# Binder side chains at the surface of an Oceanospirillaceae esterase

A phenylalanine in a surface loop is the landmark of this site on the target, an esterase from Oceanospirillaceae. Its ring offers a nonpolar face in a site that mixes aromatic side chains, charges and accessible backbone.

Target sequence: MLNILYLHGFASYYKPHSDKVQALTQLGNVIGLDLDYSQGSETVIRNVLAFAAHHRIDLVVGCSLGGWLAAQVAHKLNIPFVSLNPSLYPNQTLHRYLGDGVTFDGKPFHMSEAVVRSYSDMFLTGKGLVLLQKDDEILDAELSHRMLSSHFEVHLFEGGSHRFDGLNKYLYLIDRFIHNE

Starting minibinder, 63 residues in three helices: MMTEEEERAVEEAREFVERYRETGDERFAAGLRELLRKFEEQNNSDDHRKAKKLLYIAMEMLI

Predicted structure:
């Protein structure tokens, strides 16, 4: 049975009943953990690797900043990853969240400039599948397609959104990716 | 510091996030996306940075 680690994005948490996680359960056993990206990239990556040490992980999947993290973690674990609308340059895009904030479920966070700078560009090595939706209202899907296509298997779809709509429709690509390479 | 318009937008975003959390209904995610789109279209200055930050946090929580 395939064991899948799902990584959520900034200011979120692991939602086992979400549409994306539920779609992935059709491919295997899905696990995840709550992440606090305000702790900085080294701490976040260390926490994921420590979690993964207690679970046999065959595939890492993530969306947005979680898609970035999936590439970083998969590289260290030497396993494949799938990124949905990934953040390629979090050291730039996280600037929006500098300072103090509170998530709408009441969790405070503080984003320092040092924490934002700790996030490298997305690693471009390893075995990855990238799924992009053109109507992503936050990230530039066409730029991501250009930047990632020489490094990974990349698909750019018409329509969609930043949160990545309808993962069920794309499971055949993930299944093919896992079993054919 | 936020205007009444900004406060209403943030409260509307909170409602969309809460309703999405309770129901999983994609219409609330779509509503939040449209709210952000309209707010950005109408409020393209640094004067709205706090409200914009909160709306983007709301979007991140739906991912």
């Amino acid at each position: 049975m395939l064991n899948i680690l799902y990584l959520h994005g900034f200011a979120s948490y692991y939602k086992p009943h979400s549409d994306k996680v539920q779609a992935l359960t059709q491919l295997g056993n899905v696990i995840g953990l709550d992440l606090d990206y305000s702790q900085g990239s080294e701490t976040v990556i260390r926490n994921v690797l420590a979690f993964a040490a207690h679970h046999r992980i065959d595939l890492v999947v993530g969306c947005s900043l979680g898609g970035w993290l999936a590439a970083q973690v998969a590289h260290k674990l030497n396993i494949p990853f799938v990124s949905l609308n990934p953040s390629l340059y979090p050291n730039q895009t996280l600037h929006r969240y500098l300072g103090d904030g509170v998530t709408f479920d009441g969790k405070p966070f503080h984003m320092s400039e040092a924490v934002v700078r700790s996030y490298s560009d997305m690693f471009l090595t390893g075995k990855g599948l990238v799924l992009l939706q053109k109507d992503d209202e936050i990230l530039d899907a066409e730029l991501s397609h250009r930047m990632l296509s020489s490094h990974f298997e990349v698909h750019l779809f018409e329509g969609g959104s930043h949160r990545f709509d309808g993962l069920n429709k794309y499971l055949y690509l993930i299944d093919r990716f896992i079993h054919n390479e | 510091m936020m205007t009444e318009e900004e406060e209403r937008a943030v409260e509307e975003a909170r409602e969309f996030v809460e309703r999405y959390r309770e129901t999983g209904d994609e219409r609330f995610a779509a509503g939040l996306r449209e709210l952000l789109r309209k707010f950005e279209e109408q409020n393209n200055s640094d004067d709205h940075r706090k409200a914009k930050k909160l709306l983007y946090i709301a979007m991140e929580m739906l991912i």

All structures and binding outcomes here are computed, and none is measured. In the starting model, binder helices 1 and 3 meet that phenylalanine, target F104. Helix 3 also lies against target Y97 and I138, while helix 2 faces target E137 and R163. Each mutant is made from the working design, the best sequence so far.

## 1. A13→G and Y56→E

Binder A13 grazes target F104, and Y56 rests against target R96, Y97 and I138. The pair of changes is predicted to impair binding and is dropped. No reliable bound arrangement emerges. Glycine may loosen helix 1, but its effect cannot be separated from that of the glutamate.

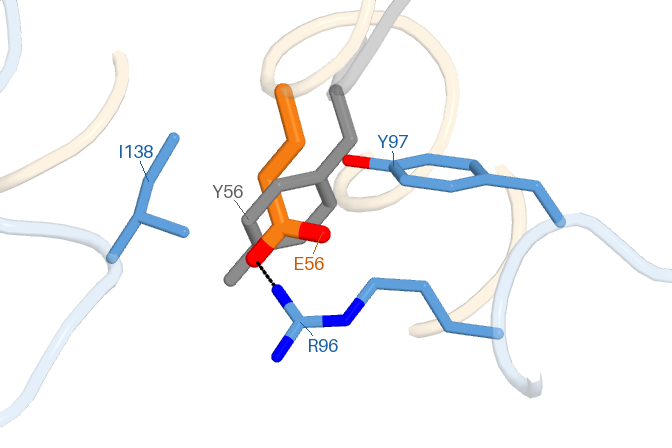
Y56→E, with the old side chain in gray, the new in orange, and target R96, Y97 and I138 in blue. Dashes in these pictures mark polar contacts in a single prediction; the text follows the consensus of the predictions, so the two can differ.

## 2. E60→L and L62→F

In helix 3, binder E60 touches target F10 and hydrogen-bonds to target Y97, while the L62 backbone bonds to target R163. Predicted affinity falls, so the starting sequence stays. The mutant cannot be placed with confidence. One possibility is that a ring at position 62 disturbs the seating of the helix end.

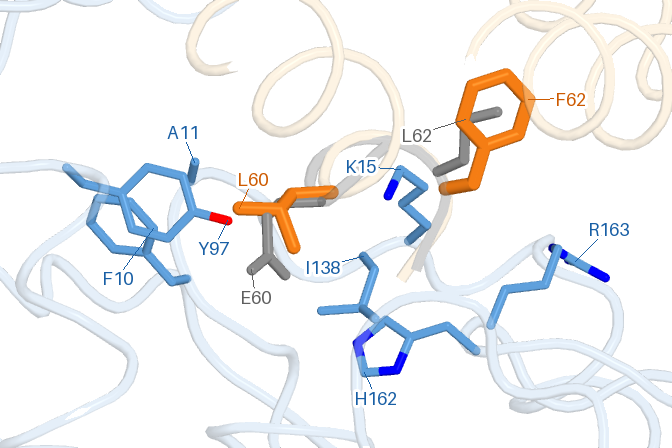
E60→L and L62→F beside target F10, Y97 and R163.

## 3. Y56→E, E60→F, M61→Y and I63→S

Binder Y56 and E60 both contact target Y97, M61 lies along target residues 103–105, and the terminal I63 touches target C63, S64, H162 and R163. The combination is computed to be strongly favorable and becomes the working design.

Binder E56 now forms a salt bridge with target R96 and a hydrogen bond to target Y97. F60 nestles among target F10, Y97, I138 and H162, and Y61 adds contact with target Y13 and a hydrogen bond to target D105. The backbones of both aromatic residues bond to target S12, and that of S63 to target K15. A ring plausibly suits the largely nonpolar pocket at position 60 better than a carboxylate, though no change is isolated. The gains appear to outweigh losses such as the bond from binder Y20 to target R163.

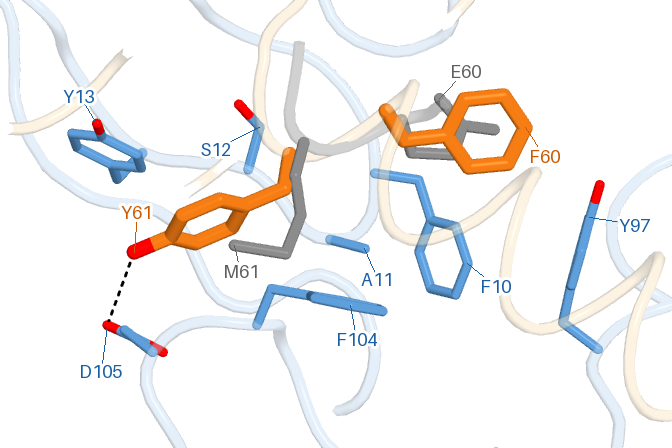
M61→Y and E60→F among target F10, S12, Y13, Y97, F104 and D105.

## 4. E26→D, R33→L, A58→R and Y61→N

Binder E26 and R33 form salt bridges with target R163 and E137, respectively, while A58 and Y61 lie against target F104. Predicted affinity falls sharply, and the changes are discarded. With no dependable model of the complex, lost charge pairing, lost aromatic contact and crowding by arginine are all possible causes.

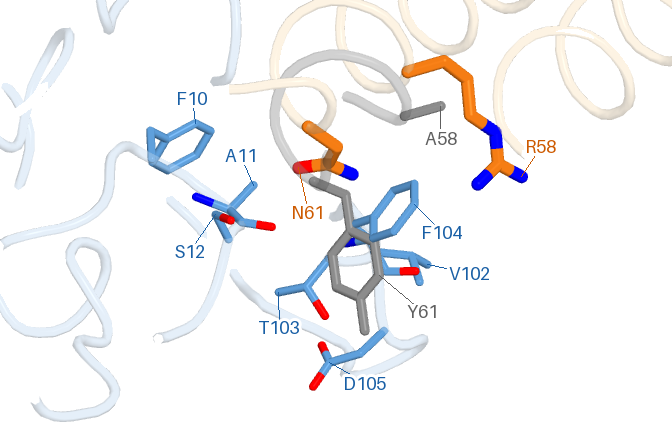
Y61→N and A58→R near target S12, T103, F104 and D105.

## 5. M59→H and S63→Y

Binder M59 contacts target E137, I138 and H162. S63 sits against target R163 and bonds through its backbone to target K15. This mutant is predicted to impair binding severely and is set aside. Its position on the target is uncertain. Tyrosine may be too bulky for the terminus, or histidine may fit less well than flexible methionine.

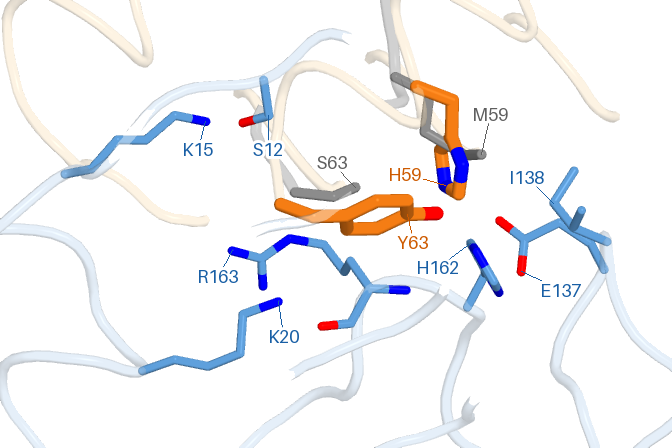
S63→Y and M59→H with target K15, E137, I138, H162 and R163.

## 6. Y20→L and S63→Y

Binder Y20, in helix 1, and S63 both contact target K15. Replacing them is computed to be highly unfavorable, and both are retained. Again no convincing complex forms. The tyrosine shared with the previous mutant casts suspicion on position 63, although the loss of Y20 could also matter.

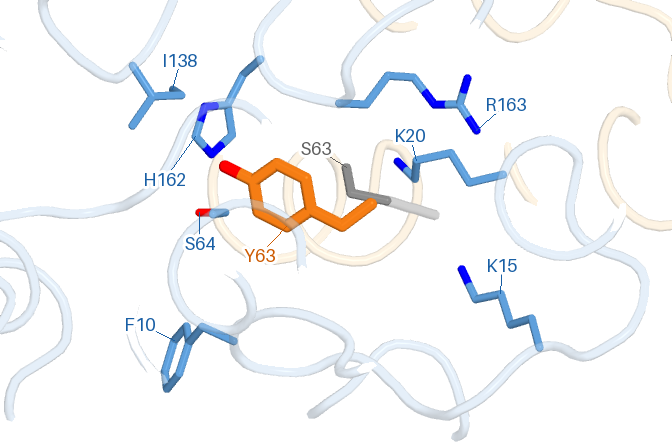
S63→Y near target K15, K20, H162 and R163.

## 7. E26→D, R33→E, L54→N and F60→L

Binder E26 and R33 pair with target R163 and E137, L54 skims target F104, and F60 fills the nonpolar pocket. Predicted affinity falls, leaving the working design as it is.

Binder D26 keeps the salt bridge, and N54 remains marginal. E33 hydrogen-bonds to target S161 but brings its negative charge near target E137 and D165. L60 still touches target Y97 and I138 but loses F10 and H162. Repulsion and an underfilled pocket are the likely costs.

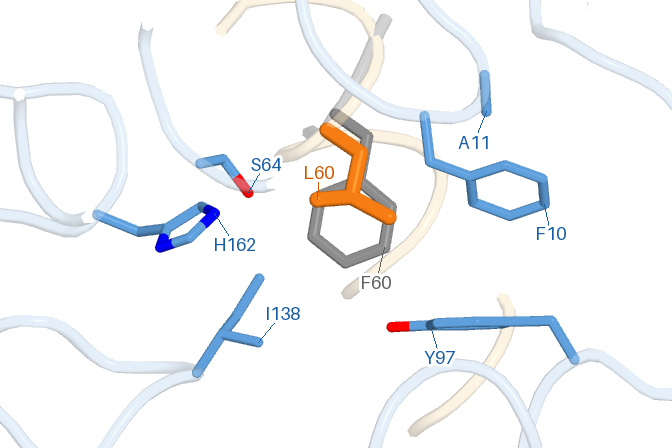
F60→L among target F10, Y97, I138 and H162.

## 8. Y61→H

Binder Y61 lies against target Y13, T103, F104 and D105, hydrogen-bonds to the last of these, and makes backbone bonds to target S12 and K15. This single change is predicted to impair binding, so tyrosine stays. Histidine preserves much of the packing but loses target T103 and the bonds to D105 and S12. Its shorter side chain probably cannot span the site as the phenol does.

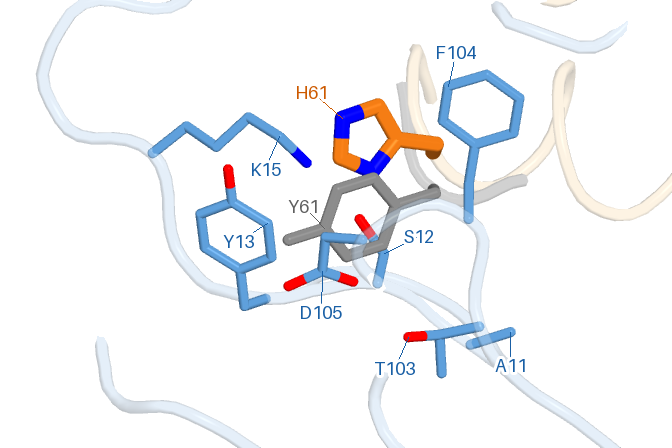
Y61→H beside target S12, Y13, T103, F104 and D105.

## 9. R21→V, E26→Y, R33→N and K52→Y

Binder R21 and K52 only brush target D105 and R96, respectively, whereas E26 and R33 make salt bridges from helix 2. The set is computed to be strongly unfavorable and is not kept.

Binder V21 has no lasting contact, Y26 rests on target D165, N33 scarcely reaches target E137, and Y52 bonds to the backbone of that glutamate. Both salt bridges disappear, as do the backbone bonds from binder F60 to target S12 and from L62 to target R163. Lost charge pairing probably contributes to the decline.

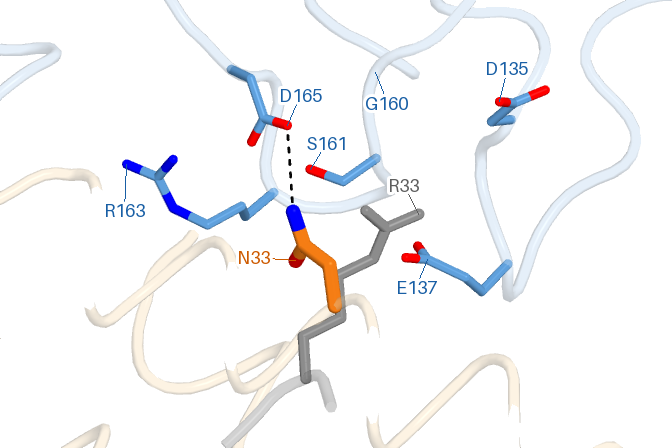
R33→N facing target D135, E137, S161 and D165.

## 10. L36→Y

Binder L36, in helix 2, makes no consistent contact with the target. With tyrosine here, predicted affinity rises, and the change is carried forward. The ring reaches target E137 and I138, while binder R33 gains a salt bridge to target D165. The longer side chain seems to extend the interface, even though binder M59 loses contact with target H162.

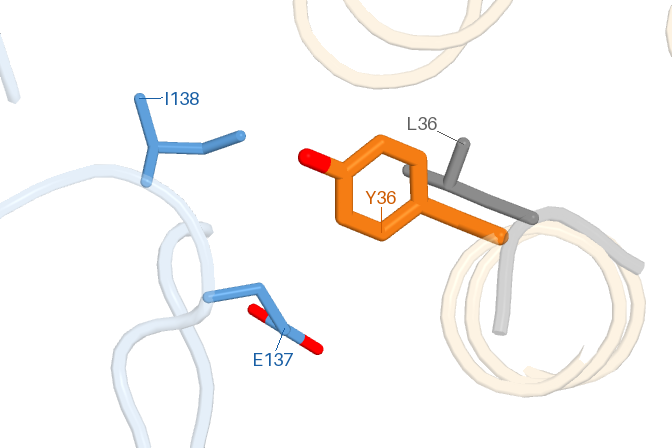
L36→Y with target E137 and I138.

## 11. R37→E, F60→E, Y61→E and S63→I

Binder R37 forms a salt bridge with target E137, F60 occupies the pocket, Y61 bonds to target D105, and the S63 backbone bonds to target S12 and K15. These changes are predicted to impair binding greatly, and none is adopted. The model finds no trustworthy placement. The glutamates would presumably sacrifice aromatic packing and set negative charges beside the target's acids.

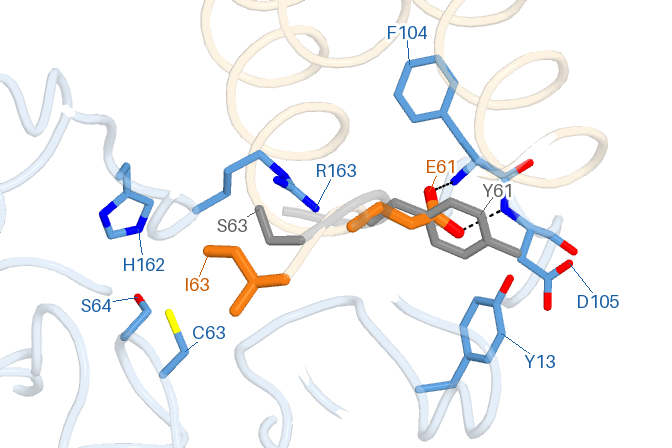
Y61→E and S63→I near target Y13, F104, D105 and R163.

## 12. E40→R and K53→I

Binder E40 has no stable partner on the target, and K53 leans on target Y97. The pair is computed to be favorable and joins the working design. R40 hydrogen-bonds to the backbone of target E137, and I53 contacts both target R96 and Y97. Arginine offers a long hydrogen-bond donor, while isoleucine removes a positive charge near target R96. Either could explain the gain.

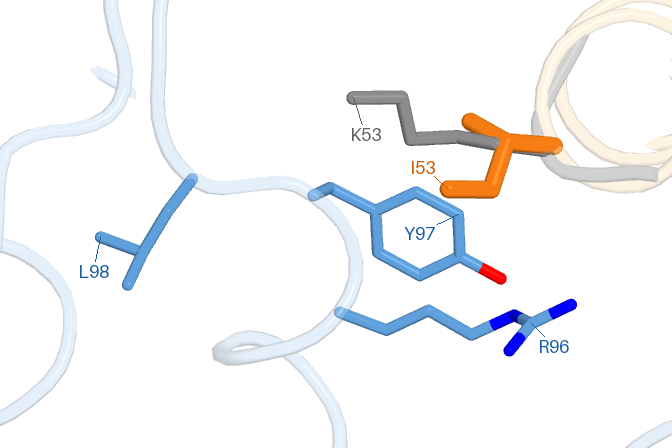
K53→I beside target R96, Y97 and L98.

## 13. R33→V and F60→I

Binder R33 bridges to target E137 and D165 and bonds to target S161, while F60 spans the pocket. Predicted affinity falls, and neither change is kept. V33 makes only glancing contacts. I60 retains target F10 and I138 but loses Y97, H162 and the backbone bond to S12. Both replacements seem too short for their sites, and valine cannot pair with an acid.

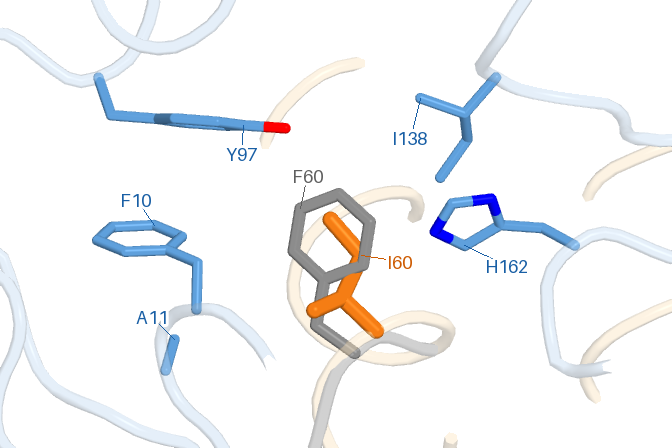
F60→I among target F10, Y97, I138 and H162.

## 14. Y20→Q and S63→Y

Binder Y20 rests on target K15, and the S63 backbone bonds to target S12 and K15. The mutant is computed to be very unfavorable and is dropped. Like the earlier mutants with a terminal tyrosine, it has no well-defined bound position. This recurrence suggests a poor fit for the ring, although S63→Y is never tested alone.

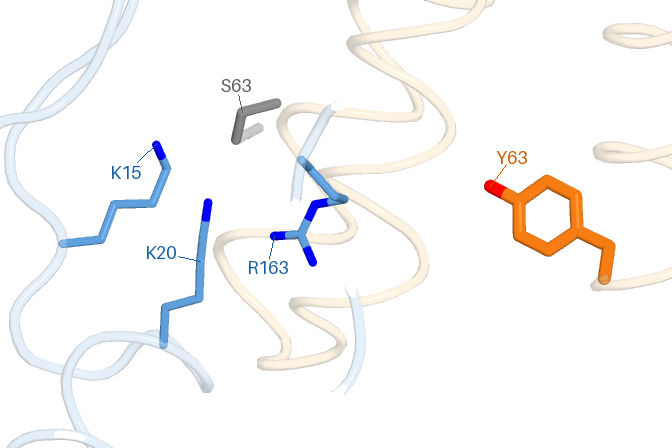
S63→Y, overlaid on the earlier design's pose, with target K15, K20 and R163.

## 15. R14→L, A29→E, F60→T and L62→Y

Binder R14 touches target F104, A29 and the L62 backbone meet target R163, and F60 sits in the pocket. Predicted affinity falls steeply, so the working design stands. The complex is too uncertain to show contacts. Threonine would probably leave the pocket underfilled, but the other changes may share the responsibility.

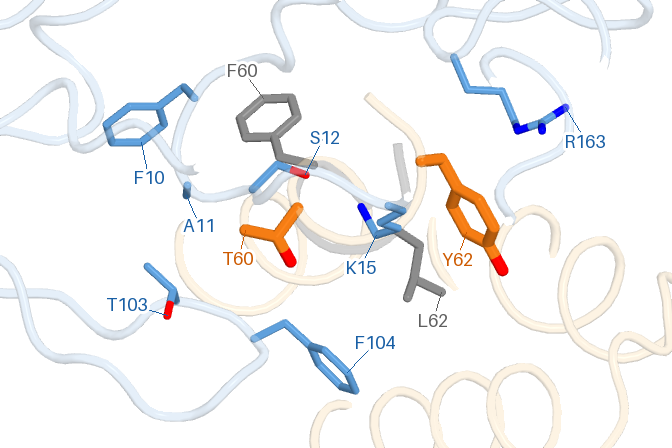
F60→T and L62→Y near target F10, S12, F104 and R163.

## 16. R37→K and K52→L

Binder R37 pairs with target E137 and bonds to the backbones of target D135 and G160, while K52 grazes target R96. Together the changes are predicted to improve binding, and both are kept. K37 and L52 touch the target only lightly. Binder R33 gains a bond to the target D135 backbone but loses its bridge to D165. These contacts do not explain the gain.

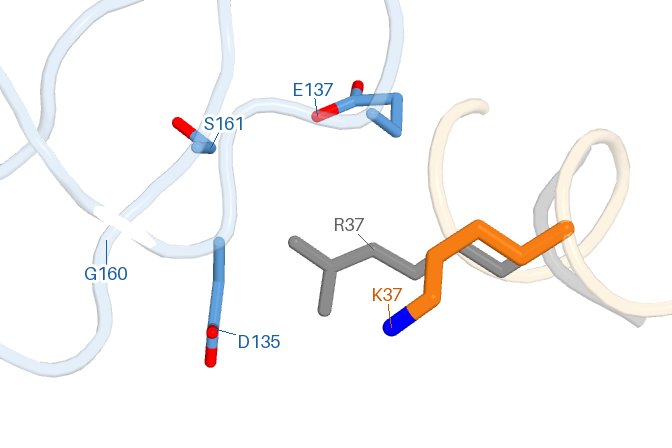
R37→K beside target D135, E137, G160 and S161.

## The resulting design and the target's preferences

Mutant 16 is the best overall, with predicted binding far stronger than at the start. It carries L36→Y, R37→K, E40→R, K52→L, K53→I, Y56→E, E60→F, M61→Y and I63→S.

Final sequence: MMTEEEERAVEEAREFVERYRETGDERFAAGLRELYKKFREQNNSDDHRKALILLEIAMFYLS

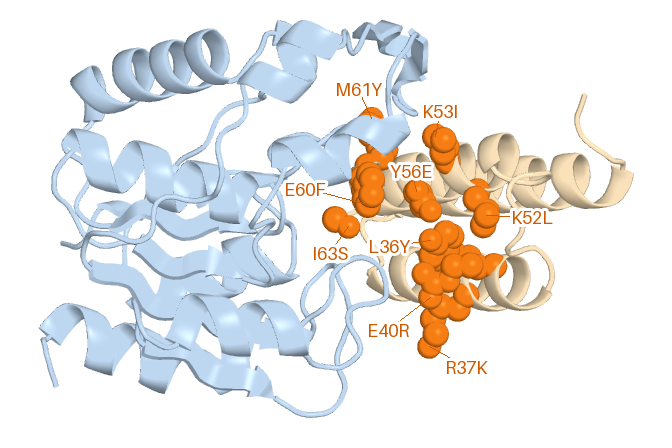
The final complex, with the target in pale blue, the binder in pale orange, and side chains that differ from the start as orange spheres.

The predictions favor a binder anchored by the end of helix 3. Phenylalanine at position 60 fills the pocket of target F10, Y97, I138 and H162, and tyrosine at 61 lies against target Y13, F104 and D105. A small serine at 63 suits a terminal stretch whose backbone bonds to target S12, K15 and R163. Binder I53 and E56 complement target R96 and Y97, while nonpolar V17, I57 and A58 cover target F104.

Along helix 2, the favored pattern is an acid at 26 facing target R163, arginine at 33 and 40 toward target E137, and tyrosine at 36 reaching target E137 and I138. The predictions disfavor smaller or acidic residues at 60 and 61, loss of the positive charge at 33, and aromatic rings at 62 or 63. Only the preferences for Y36 over leucine and Y61 over histidine rest on single changes; the others are inferred from combined changes and modelled contacts.